Student: The target is a bacterial DUF4440 domain-containing protein.

Target sequence: MWPAGEKSPLLTTMPRMEDDLVDTLRRLEVELHHPGVRLDEARLQALLHADFHEVGRSGRAYDRPTILRFLAEQGRRDEGPPSVEPDQFAVRPLGPSAALLTYRAAHRQPDGSLTRHTLRSSVWVREGEAWQMLYHQGTAAETSW

Starting binder: SAERRERRRLARQLNAVIDEILDLYNPWRGASPENRRVLQAAAHPERLTPDELREAIAVLRRFRDELIAQ

Predicted complex (target, then binder):
Amino acid sequence: MWPAGEKSPLLTTMPRMEDDLVDTLRRLEVELHHPGVRLDEARLQALLHADFHEVGRSGRAYDRPTILRFLAEQGRRDEGPPSVEPDQFAVRPLGPSAALLTYRAAHRQPDGSLTRHTLRSSVWVREGEAWQMLYHQGTAAETSW
Amino acid sequence: SAERRERRRLARQLNAVIDEILDLYNPWRGASPENRRVLQAAAHPERLTPDELREAIAVLRRFRDELIAQ
């Protein structure tokens, strides 16, 4: 049996596609989660795949028309604090036109504490050069940070 | 104690309704000042009395139902 992790000098010298991809998808994800910067309905429709749906940390499933309605109602950049704070973004390509984005998030309260710690995942698919979210799921985190 | 058990039960009910609201809604955009204040207080249910917990649950259940019904 060949040892796991046999080195590959070519992989070490190649550009790290995951770094560029994670930054791209992180920005798109944050645009949807923190829409106070740009809340244009046409943009929201462009970011959500036609077959999009979501399962919330409550365990409820929501379809695209429902999520679009609530996203369009959200996010004026002058609404007050606090907002969801995501970090630890990681990407795993699922093929040339699909990727899994994972991260964690929590709600920052005015007193500085974090609540509602959640592990989140999104499946993004690419058509041409445009990425669209196909699926999103939140799961209540067992541990807090 | 019976009161401590009831507080934990109420806190669980409060957290459940908050999860349903937050699935769909950023409370900072369209929440009334009252709903926003209740959501902020409910972030720390251990700081609420049983009467305050019952009131917060009632307020937020009404808010959830309004969100779902629209």

Tutor: All structures and binding outcomes here are computed, and none has been checked by experiment.

Student: The first step changes the binder by E20D/R29L. What happens?

Tutor: Computed binding goes down sharply. In the parent, binder Arg29 rests against target Glu73 and Gln74 and hydrogen-bonds to their backbone, while binder Glu20 only grazes the target. A leucine side chain cannot make those bonds, which may matter, but the variant has no reliable placement and either change could be responsible.

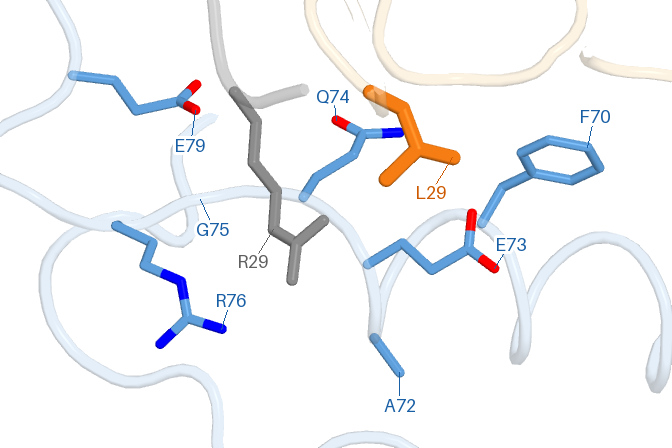
R29L is overlaid on the parent's pose near target Glu73 and Gln74, with the old side chain gray, the new one orange and target residues blue. In every panel, a dashed line is a polar contact in that particular model; a bond that most other predictions lack is treated as absent in the text.

Student: What about D23E/N26Y?

Tutor: It comes out behind in the prediction. Binder Glu23 keeps the aspartate's hydrogen bonds to target Ser58, Tyr62 and the Arg57 backbone. However, binder Tyr26 loses the asparagine's contact with target Gln74 and finds no steady replacement. Hydrogen bonds from binder Asn15 to target Arg116 and from binder His44 to target Asp111 also disappear, so the cost may be spread out.

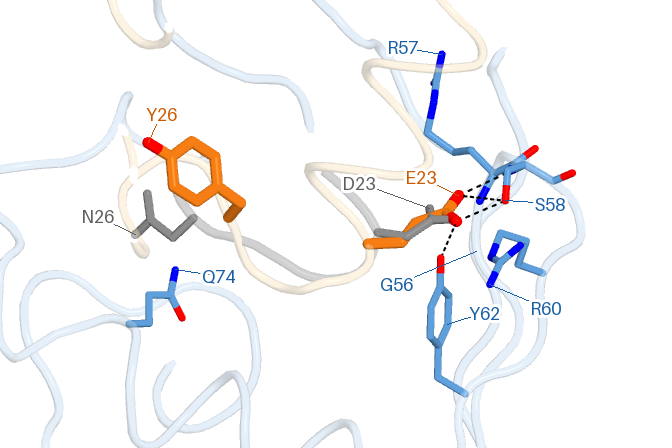
D23E/N26Y is shown with target Arg57, Ser58, Tyr62 and Gln74.

Student: How does I18M/D23L fare?

Tutor: It is expected to be a much weaker binder, and the prediction cannot settle where it sits. In the parent's first helix, Ile18 leans on target Arg116 and Asp23 accepts hydrogen bonds from the target. Leucine is about the size of aspartate but lacks its oxygens, a plausible cause, though the methionine may contribute.

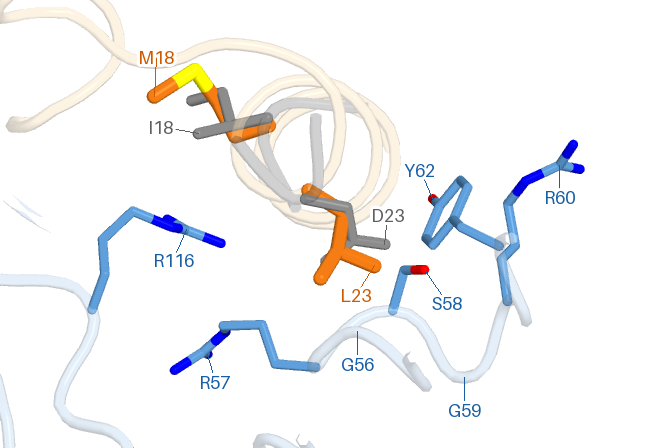
I18M/D23L is laid onto the parent's pose beside target Ser58, Tyr62 and Arg116.

Student: And I18V/G30Y?

Tutor: This pair is predicted to boost binding, and it becomes the parent. Binder Val18 gives up the contact with target Arg116, but Tyr30, replacing a loop glycine with no steady partner, lies against target Phe70 and Glu73. Binder Tyr25 also gains contact with target Glu54 and Ile67, while binder Arg29 stops leaning on target Gln74. The added aromatic surface may outweigh the losses, although neither change is tested alone.

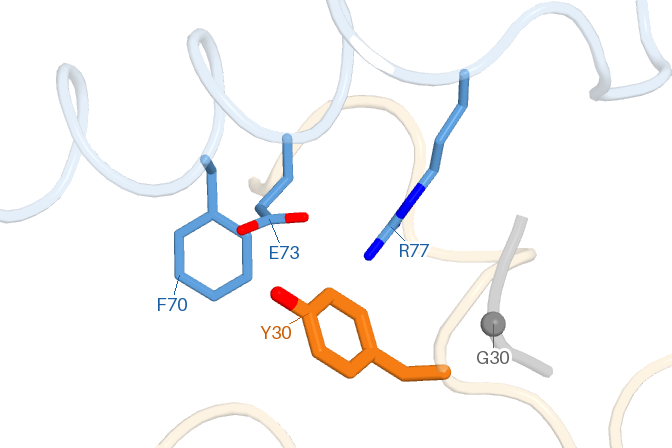
G30Y appears near target Phe70 and Glu73, with the old binder overlaid on the new pose.

Student: What does L22Q/R36V do?

Tutor: Computed binding goes down. Binder Gln22 touches target His107 and Arg116 just as the leucine does, and position 36 in the binder's second helix has no steady contact either way. The contacts do not explain this result.

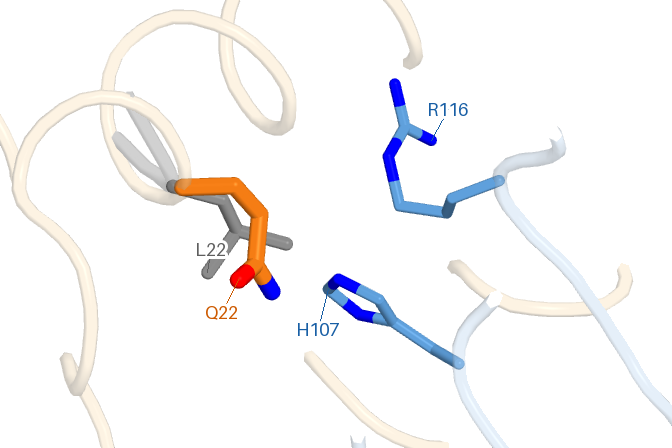
L22Q is shown beside target His107 and Arg116.

Student: Where does N26S/Q40F land?

Tutor: Far behind the parent in the prediction. Binder Asn26 rests on target Gln74, whereas the shorter serine only brushes target Asp78. Binder Phe40 gains a contact with target Pro110, and the binder as a whole shifts. Either the lost loop contact or the bulky new ring could be disturbing the fit.

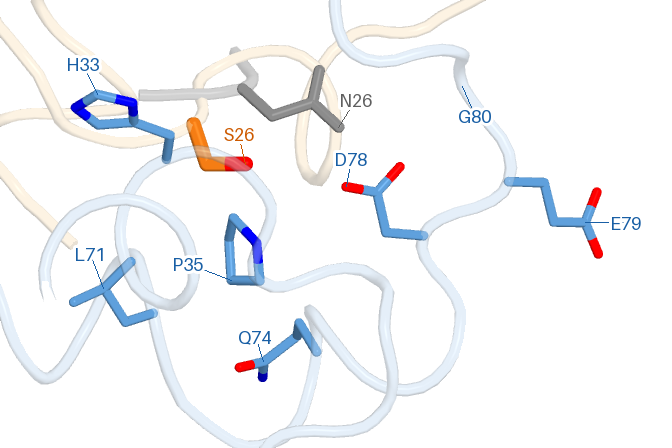
N26S is shown with target Gln74 and Asp78.

Student: What about A43R by itself?

Tutor: It is predicted to diminish binding greatly, leaving no dependable bound arrangement. Ala43, in the binder's second helix, sits against target Gln109. A reasonable inference is that this spot has room for a methyl group but not for a long, charged side chain.

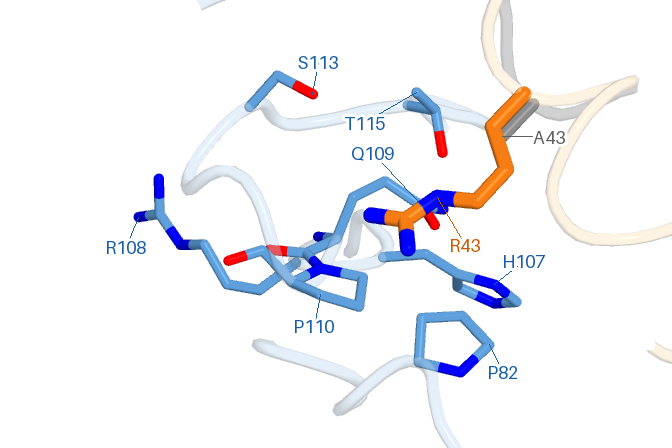
A43R is overlaid on the parent's pose near target Gln109 and Pro110.

Student: And N26I?

Tutor: Computed binding stays about level, and the parent is kept. Binder residue 26 trades its contact with target Gln74 for one with target Phe70, a natural partner for isoleucine. The position apparently does not require a polar side chain.

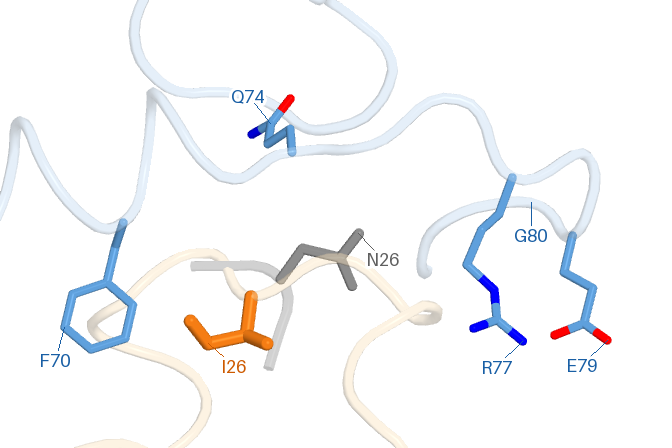
N26I is shown with target Phe70 and Gln74.

Student: How does W28M/Q40L compare?

Tutor: It roughly ties in the prediction and is not carried forward. Trp28 in the binder's loop covers target Gly80, Pro81 and Pro82, while methionine reaches only Pro81. Binder Leu40 adds a contact with target Pro110. The gain may offset the loss, or both may matter little.

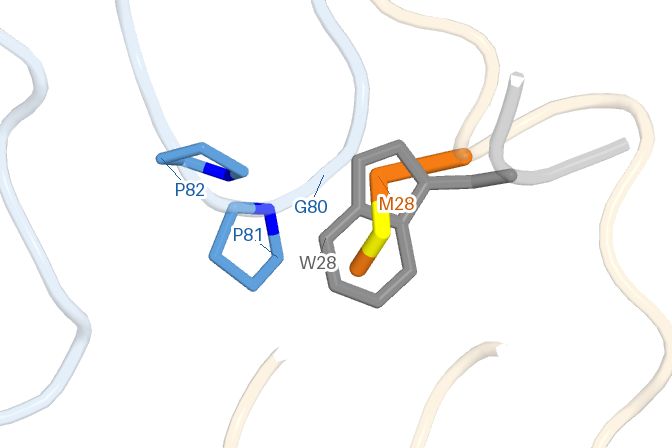
W28M appears beside target Gly80, Pro81 and Pro82.

Student: What happens with D23T?

Tutor: Computed binding falls steeply, and the binder's placement becomes uncertain. This step isolates binder Asp23, which fits against target Gly56 and hydrogen-bonds to target Ser58, Tyr62 and the Arg57 backbone. Threonine is polar too, but its lone hydroxyl on a branched side chain probably cannot serve those donors as a carboxylate does.

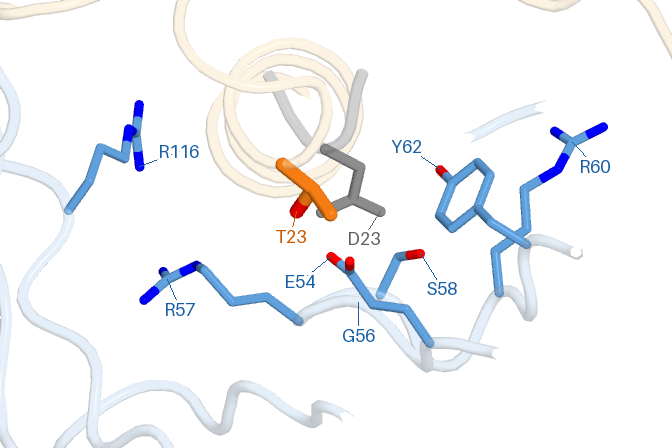
D23T is shown among target Gly56, Arg57, Ser58 and Tyr62.

Student: And with D23R/A43K?

Tutor: That variant is expected to bind far more weakly, with no trustworthy pose to inspect. Binder Arg23 would bring a large positive group to a site that offers hydrogen-bond donors, and binder Lys43 might crowd target Gln109. Both positions are sensitive to single changes, so both could contribute.

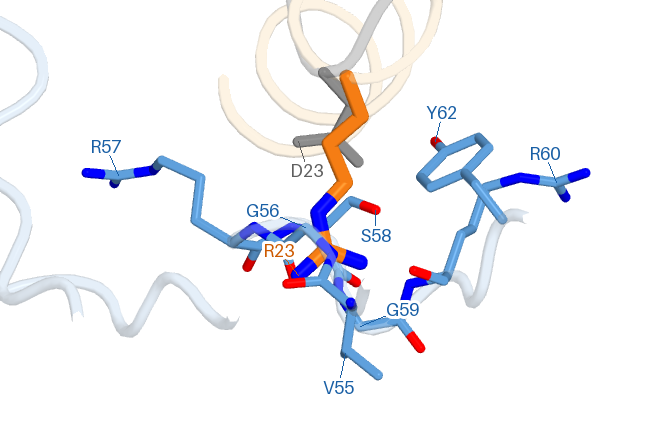
D23R is laid onto the parent's pose near target Arg57, Ser58 and Tyr62.

Student: What is the effect of D19N/R47M?

Tutor: A large drop in computed binding. In the parent, binder Asp19 forms salt bridges with target Arg57 and Arg116, and binder Arg47 pairs with target Asp111. Both replacements are neutral, and the variant cannot be placed with confidence. Charge pairing seems important, though this step cannot tell us which site matters more.

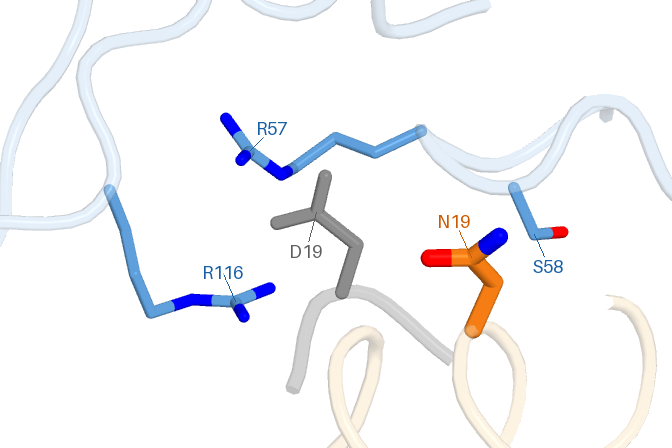
D19N is shown with target Arg57, Ser58 and Arg116.

Student: How about I68F?

Tutor: It comes out ahead in the prediction and is the new parent. Ile68, in the binder's third helix, hardly reaches target Arg60, whereas phenylalanine lies against both Arg60 and Tyr62 of the target. An aromatic ring suits the flat faces of arginine and tyrosine, and its longer reach probably closes a gap.

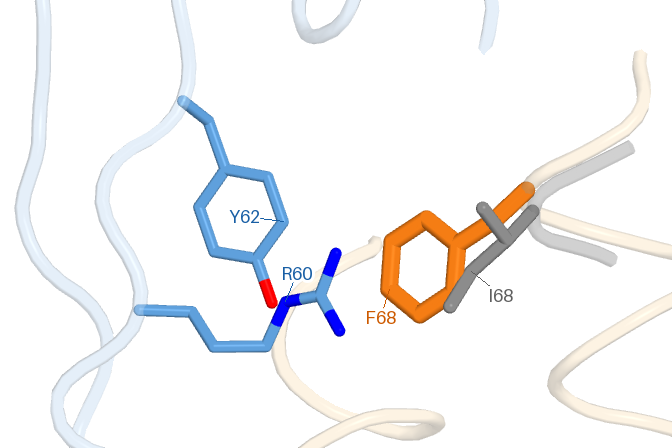
I68F appears beside target Arg60 and Tyr62.

Student: What does L24I/Y25R give?

Tutor: Computed binding goes up, so both changes are carried forward. Binder Ile24 keeps the leucine's contact with target Phe70 but loses target Tyr62. Binder Arg25 gives up the tyrosine's packing, including that on target Ile67 and Leu71, yet keeps a hydrogen bond to target His33, touches target Gln74 and turns a hydrogen bond with target Glu54 into a salt bridge. Binder Tyr30 also gains a hydrogen bond to target Glu73. The new charge pair is an appealing explanation, but the two changes are not separated.

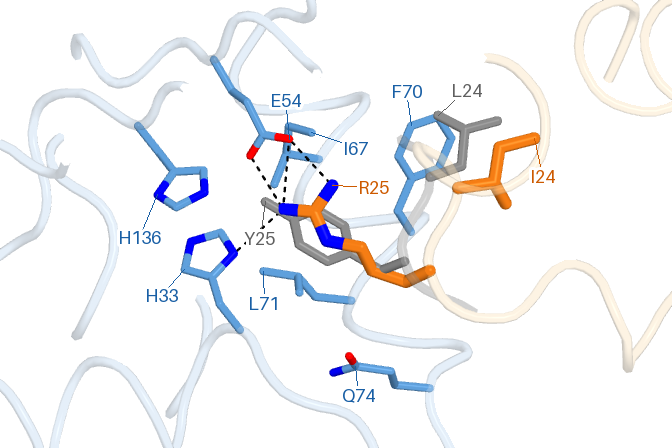
L24I/Y25R is shown with target His33, Glu54, Phe70 and Gln74.

Student: And R29K/F68D?

Tutor: The prediction puts it far behind and finds no convincing pose. Binder Asp68 removes the ring that lies on target Arg60 and Tyr62, and offering that arginine an opposite charge does not rescue the variant. Binder Lys29 stays positive but may not reproduce the arginine's hydrogen bond to the backbone of target Glu73.

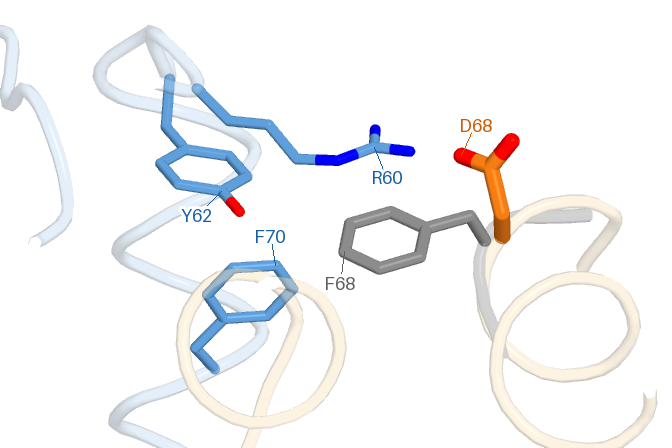
F68D is overlaid on the parent's pose near target Arg60, Tyr62 and Phe70.

Student: How does W28R do?

Tutor: It is predicted to diminish binding. Binder Trp28 rests on target Pro81 and Pro82. Arginine touches target Gly80 and Pro81 and hydrogen-bonds to the backbone of target Glu79, but it leaves Pro82, and binder Glu20 loses contact with target Ser58. Since methionine is tolerated in an earlier pair, these prolines seem to prefer a nonpolar partner.

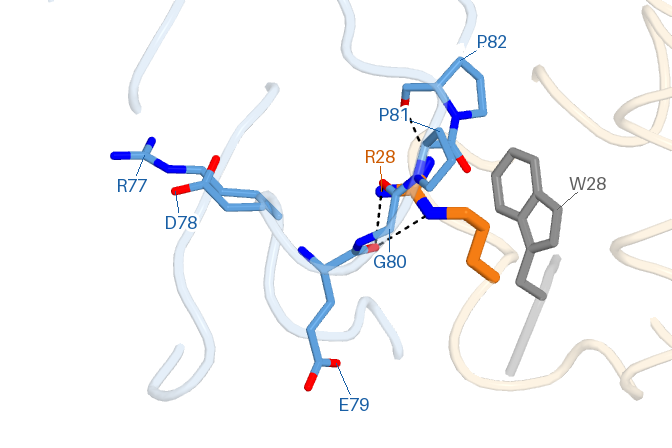
W28R is shown with target Glu79, Gly80, Pro81 and Pro82.

Student: What about L22A/R29N?

Tutor: It is expected to be a weaker binder than the parent. Binder Ala22 scarcely reaches target Arg116, on which the leucine rests. Binder Asn29 keeps the hydrogen bond to the backbone of target Glu73 but loses the arginine's packing there. Elsewhere, binder His44 gains a hydrogen bond to target Asp111, while binder Tyr30 loses its bond to target Glu73 and binder Glu20 comes away from target Ser58. Shortening both side chains plausibly costs too much contact surface.

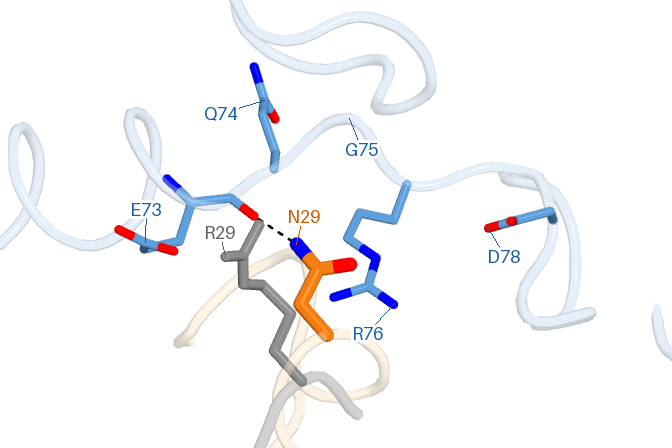
R29N appears near target Glu73 and Gln74.

Student: Which design is best overall?

Tutor: The one carrying I18V/L24I/Y25R/G30Y/I68F. It comes out far ahead of the start in the prediction, with a confidently modelled interface.

Its sequence: SAERRERRRLARQLNAVVDEILDIRNPWRYASPENRRVLQAAAHPERLTPDELREAIAVLRRFRDELFAQ

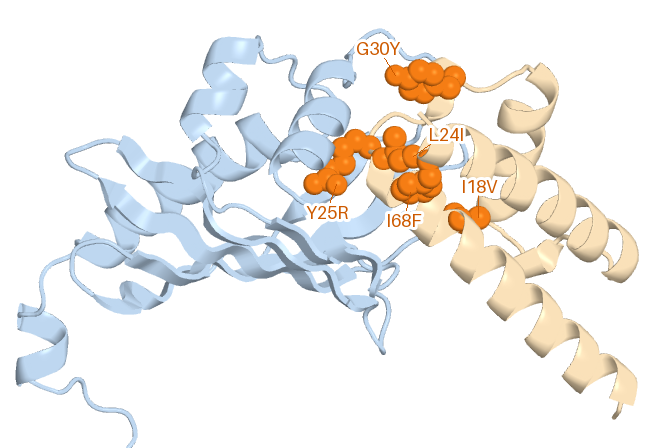
The whole final complex shows the target in pale blue and the binder in pale orange, with side chains that differ from the start as orange spheres.

Student: So what does this target want from a binder?

Tutor: The predictions favor acidic side chains on the binder's first helix. Asp23 has the clearest support, hydrogen-bonding to target Ser58 and Tyr62. Beside it, binder Asp19 pairs with target Arg57 and Arg116, and binder Glu20 with target Arg60. The target's acids are met by arginines, with binder Arg25 at target Glu54 and binder Arg47 at target Asp111.

Around these charges, the predictions favor broad side chains: binder Phe68 on target Arg60 and Tyr62, Trp28 on the target's prolines, and, with evidence only from paired changes, binder Leu22 on target Arg116 and binder Arg29 and Tyr30 on target Glu73. Binder position 43 appears best kept small, while position 26 accepts asparagine or isoleucine.

The changes to avoid in the binder, as modelled, are replacing Asp23, putting a long positive side chain at 28 or 43, and neutralizing Asp19 and Arg47 together. Every pair that replaces Leu22, Arg29 or Phe68 also lowers computed binding.